The binder covers a stretch of β-strands and a neighboring helical patch on the ligand-binding domain of a Pseudomonas AraC-type HTH transcription regulator. All structures and binding effects described here are computed predictions, not laboratory measurements.

Target sequence: MKDLPTGNDDVYVLVHQLQGSAVLTIAGHTVRLEAGDMVVLDAAKPSDFSFPSAPHQVSICLPREIVEKTYPTRPGIVGRKMSGNTHFGSVVGSFVNELSTLLNSPKNEVDAMHRALLALLKPLLST

Starting minibinder, 65 residues: MLMIIVLIMDQEKGIAYVYIRKPKGYTVEPIVTRKTAKIKIRRNPGVTEKELEEYELKKIEIPLN

Predicted complex (target, then binder):
């Protein structure tokens, strides 16, 4: 195991590959991310990125309880690649990129953007 | 509790830049090399509700080998 899980992680992580590429490994499965792609990780489980080219990545943590209430659990959402090459996937990716510019923004604005993100992810993560 | 983590690698300078917005009650540990990355995220033991509502910003520069 490359991660050392401690059992107190209560988030999922949405990863957006803004620039470059990455190879994600989750429990022996691999997912290749190109620029514009997104994927969800479970922060409580081991995962690892390798970078064939210089990456620019944005990661947004999502509360575990809300994710598990909102999105399908069968099949699960972890490791599912969301392509940035569709019109809708591109819109969601741009939204995630804008979130990454909110590091200094008021909490109420960031919280509102977070709620909007959860709604935007539904068409990409629901089957 | 929204956390934002931005990872940027500068291969020419050999430095990874990690920009973090997180609740004070969480610990974020980036482990980055030239070819790999992982980011450990943990809720601190005994964290108070105030520590989950207050945010801090961090910038971490990691030399690449």

The binder's first strand pairs with the target backbone from Pro55 to Cys61, while its fourth strand and the preceding loop pair with target Phe49 and Phe51. Binder Leu2, Ile4, Arg21 and Leu57 cover the patch around target Leu103. This design is the first template, the running best against which each candidate is compared.

## Candidate 1

T36Y ranks worse than the template. On the binder's fourth strand, Thr36 rests against target Ser50, whereas tyrosine lies against target Asp48 instead. A compact side chain probably fits this strand edge better.

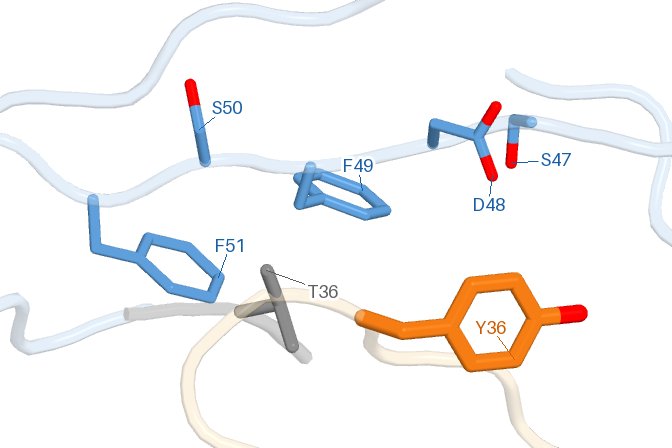
T36Y beside target Asp48 and Ser50, with the old side chain gray, the new one orange and target residues blue. The close-ups each come from a single predicted structure, whose polar contacts are dashed; the text counts only contacts that most of the models share.

## Candidate 2

Together, M3L, L7T and Y26L are predicted to destabilize the complex. Binder Leu3 preserves the contacts with target Cys61, but Thr7 no longer reaches target Phe51, and Leu26 gives up a hydrogen bond to target Asp10. Reduced nonpolar cover of the phenyl ring may contribute.

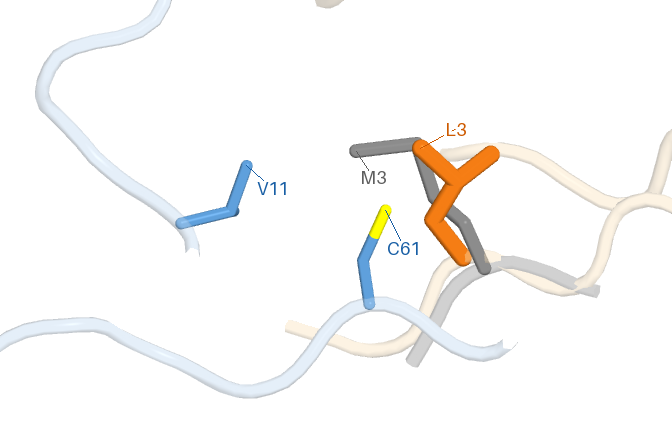
M3L near target Val11 and Cys61.

## Candidate 3

P45K leaves the ranking about the same. Neither proline nor lysine makes lasting contact with the target from this binder loop, and the starting design remains the template.

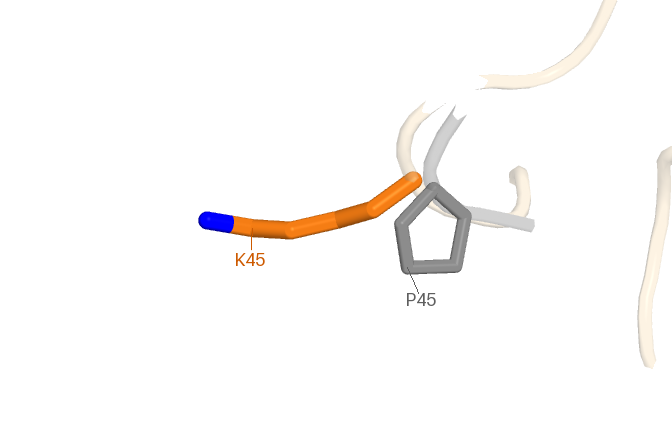
P45K, with no target residue close enough to draw.

## Candidate 4

Q11R ranks far better and enters the template. In the loop after the binder's first strand, Gln11 only leans on target Ala54. Arginine keeps that contact and adds a hydrogen bond to the target's Phe51 backbone. Its long, donor-rich side chain plausibly fastens this end of the strand pairing, outweighing a lost salt bridge between binder Arg43 and target Asp10.

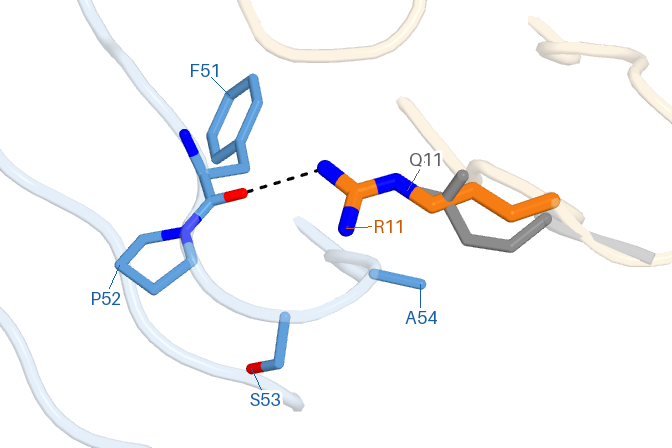
Q11R alongside target Phe51 through Ala54.

## Candidate 5

The combination of L7Y, I8M and E53D ranks far worse. Binder Tyr7 still meets target Phe51 and also reaches Pro55, but binder Met9 loses its contact with that phenylalanine, suggesting crowding. Binder positions 8 and 53 keep their previous contacts.

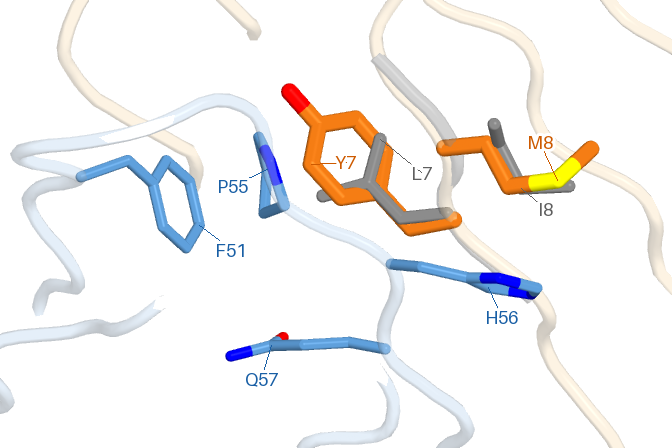
L7Y and I8M with target Phe51, Pro55 and His56.

## Candidate 6

L7I alone is predicted to destabilize the complex greatly. The backbone bond to target Gln57 survives, but contact with target Phe51 disappears, and binder Arg11 leaves target Ala54. Isoleucine is similarly hydrophobic but branches nearer the backbone, so leucine's shape appears to matter.

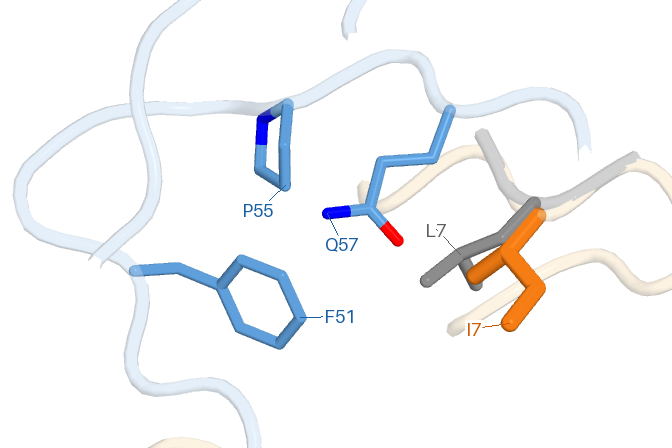
L7I among target Phe51, Pro55 and Gln57.

## Candidate 7

With M3W, T36I and I41H, the design ranks far worse. Binder Trp3 stays on target Cys61, and His41 gains hydrogen bonds to target Asn8. However, binder Ile36 loses target Ser50, and binder Val6 loses target Val58. The change at position 36 echoes T36Y, though the swaps cannot be separated.

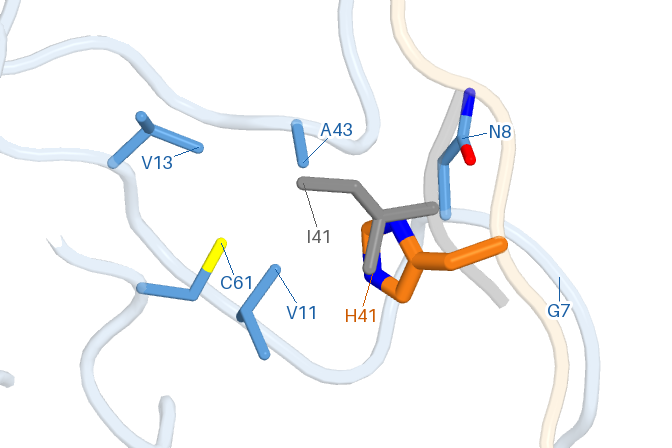
I41H near target Asn8, Val13 and Cys61.

## Candidate 8

I5V, V6M and K40N rank worse as a set. Binder Val5 maintains strand pairing, and position 40 stays off the target. Binder Met6 extends beyond target Val58 to His56, while binder Ile4 loses target Ser100. The longer methionine may unsettle nearby packing.

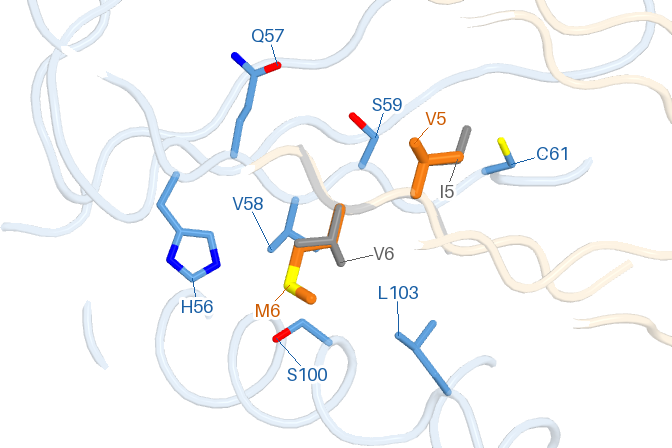
V6M and I5V along target His56 through Ser59.

## Candidate 9

Predicted stability is essentially unchanged by R34E, R42K and L57N. On the binder's fifth strand, Asn57 replaces leucine's packing with hydrogen bonds to target Leu103 and Asn104, while binder Arg21 loses its bonds to the target backbone. Binder Lys42 meets target Gly7, and Glu34 remains unengaged. Gains and losses may cancel, and the template stands.

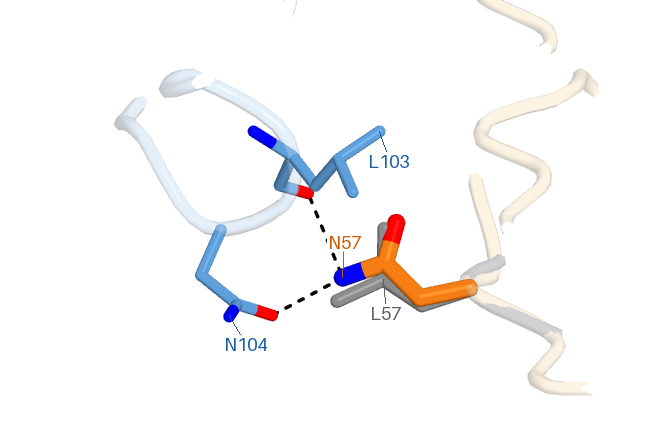
L57N beside target Leu103 and Asn104.

## Candidate 10

P45K, now on the template carrying Q11R, again ranks about level. This time the lysine touches target Leu4, but that contact near the target's N-terminus seems to add little, and the swap is dropped.

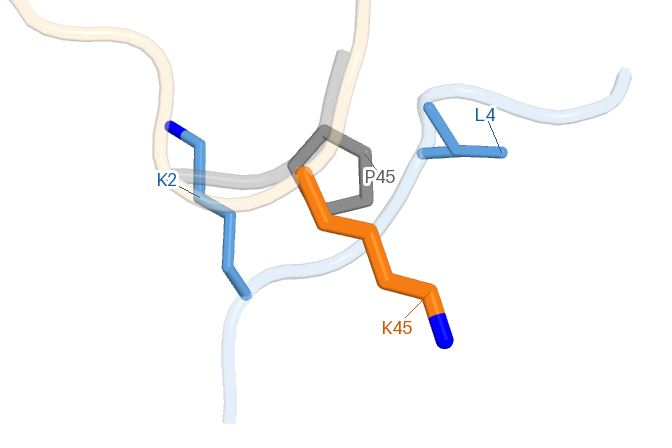
P45K with target Lys2 and Leu4.

## Candidate 11

I8T makes no appreciable difference to the ranking and is not kept. Binder Ile8 lies against target His56, which the smaller threonine only grazes, so this first-strand contact looks dispensable.

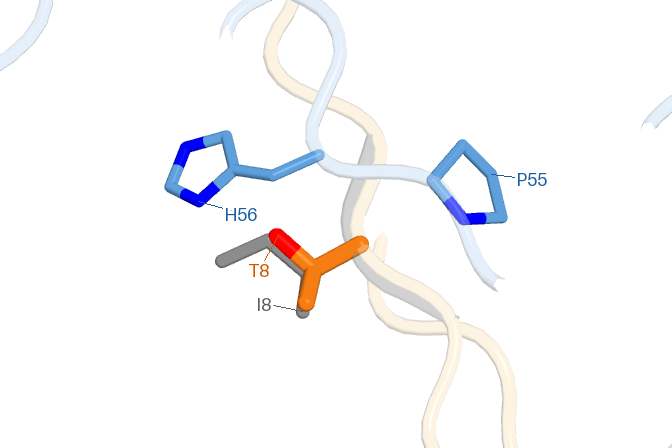
I8T next to target Pro55 and His56.

## Candidate 12

A large destabilization of the complex is predicted for I4T, I8E and R11H. The smaller, more polar binder Thr4 loses target Leu99 and Ser100. Binder His11 shifts to target Pro55, abandoning arginine's bond to the target's Phe51 backbone. Either loss could outweigh the new hydrogen bond from binder Glu8 to target His56.

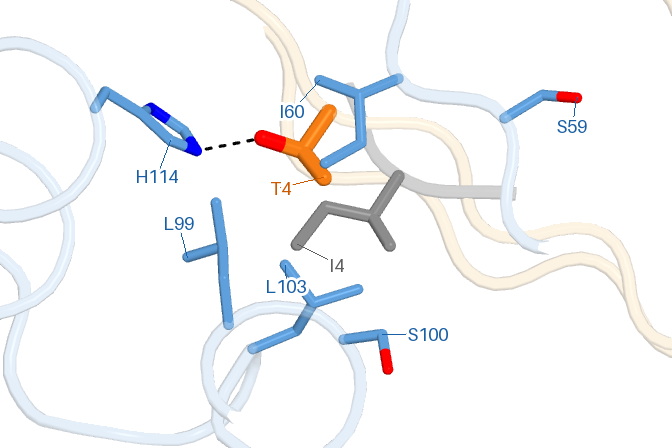
I4T among target Ile60, Leu99, Ser100 and Leu103.

## Candidate 13

The candidate carrying R21T, Y26L and T36M ranks worse. On the binder's second strand, short Thr21 loses arginine's hydrogen bonds to the backbone of target Leu103 and Ser105. Binder Ile4 also sheds hydrophobic contacts, and binder Met36 leaves target Ser50. Any of these may contribute, while position 26 has no stable contact before or after.

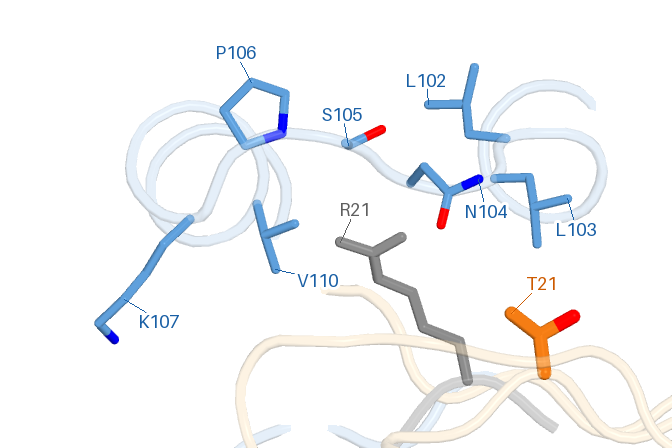
R21T facing target Leu103, Ser105 and Val110.

## Candidate 14

L57Y ranks on a par with the template, which keeps leucine. Both side chains rest on target Leu103 and Asn104, suggesting room for a ring but little benefit from one.

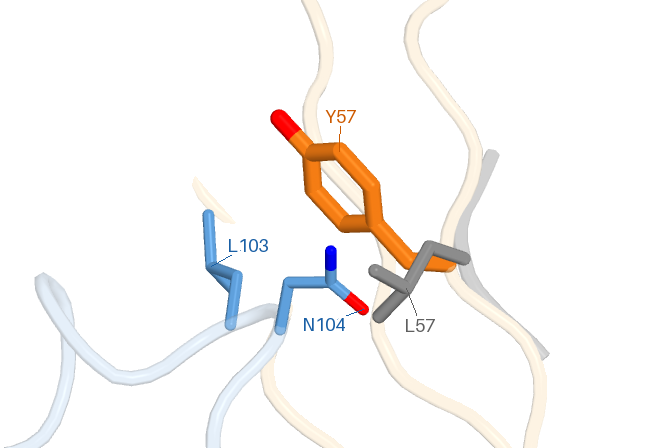
L57Y against target Leu103 and Asn104.

## Candidate 15

I5T, K35I and R43L are together about neutral and are not carried forward. Binder positions 5 and 35 retain their bonds to target Ser59 and Phe51 through backbone atoms, which may explain their tolerance. Binder position 43 trades target Asn8 for Thr6.

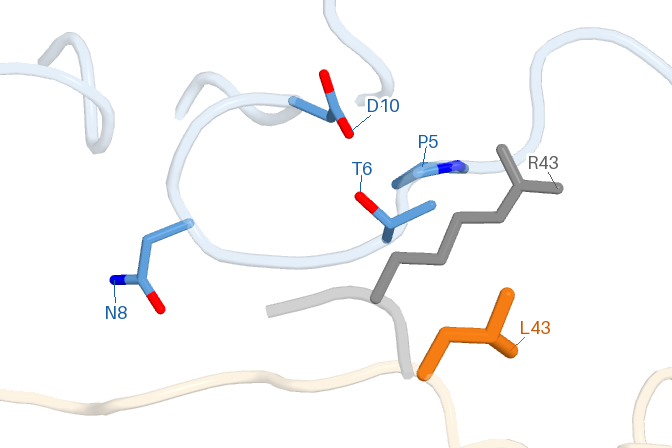
R43L near target Thr6, Asn8 and Asp10.

## Candidate 16

The ranking holds steady with V6I, R42K and E53D, so the template stays. Binder Ile6 keeps target Val58 and adds Ser100 and Leu103. Binder Lys42 touches target Gly7, while Asp53 still only brushes target Lys107. The added contacts bring no evident gain.

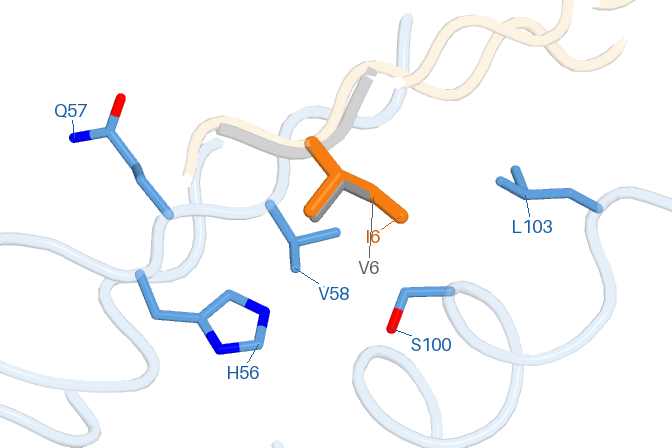
V6I with target Val58, Ser100 and Leu103.

## Candidate 17

M1N, R21Q and K35D are jointly predicted to stabilize the complex, and all enter the template. Where binder Met1 has no lasting contact, Asn1 hydrogen-bonds to the backbone of target Asn104 and Ser105. Binder Gln21 exchanges arginine's contacts for a bond to the target's Leu102 backbone, and binder Asp35 preserves the pairing with target Phe51. Amides can both donate and accept hydrogen bonds, which may suit the exposed backbone of the target loop, although no single swap can be credited.

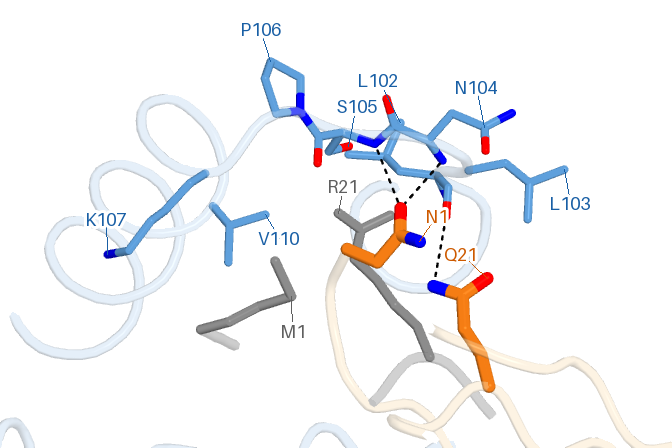
R21Q and M1N around target Leu102 through Ser105.

## What the target favors

The best design overall carries M1N, Q11R, R21Q and K35D. It ranks far better than the start, and its interface is predicted with confidence.

Final sequence: NLMIIVLIMDREKGIAYVYIQKPKGYTVEPIVTRDTAKIKIRRNPGVTEKELEEYELKKIEIPLN

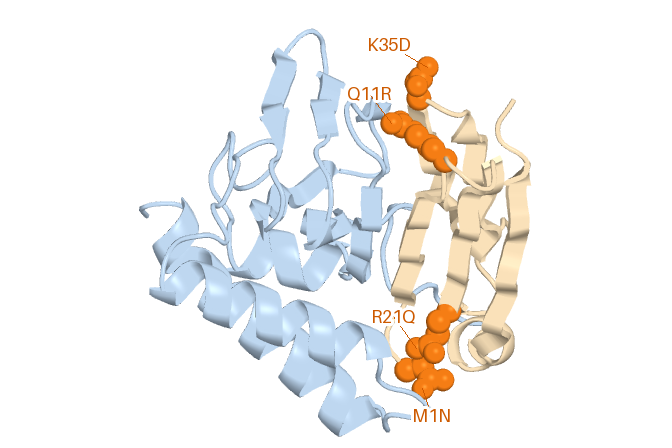
The final complex, with the target pale blue, the binder pale orange and side chains that differ from the start as orange spheres.

The predictions favor a binder that pairs with the target's strands through the backbone of positions 3, 5, 7, 9, 35 and 37, and surrounds target Phe51 with its own nonpolar Leu7, Met9 and Ala37. Single swaps give the clearest side-chain preferences: leucine at 7 against that ring, arginine at 11 to reach the same residue's backbone, and compact threonine at 36 beside target Ser50.

At the helical patch, the favored design keeps hydrophobic Leu2 and Ile4 and offers amides at 1 and 21 to the adjoining target loop, though the amides are supported only as part of a group. Binder positions 8, 35, 45 and 57 appear more forgiving.

The predictions disfavor isoleucine at binder position 7 and tyrosine at 36. Less directly, they disfavor threonine or tyrosine at 7, other larger residues at 36, histidine at 11, and threonine at 4 or 21. Extra contacts with the target's N-terminal tail show no clear predicted benefit.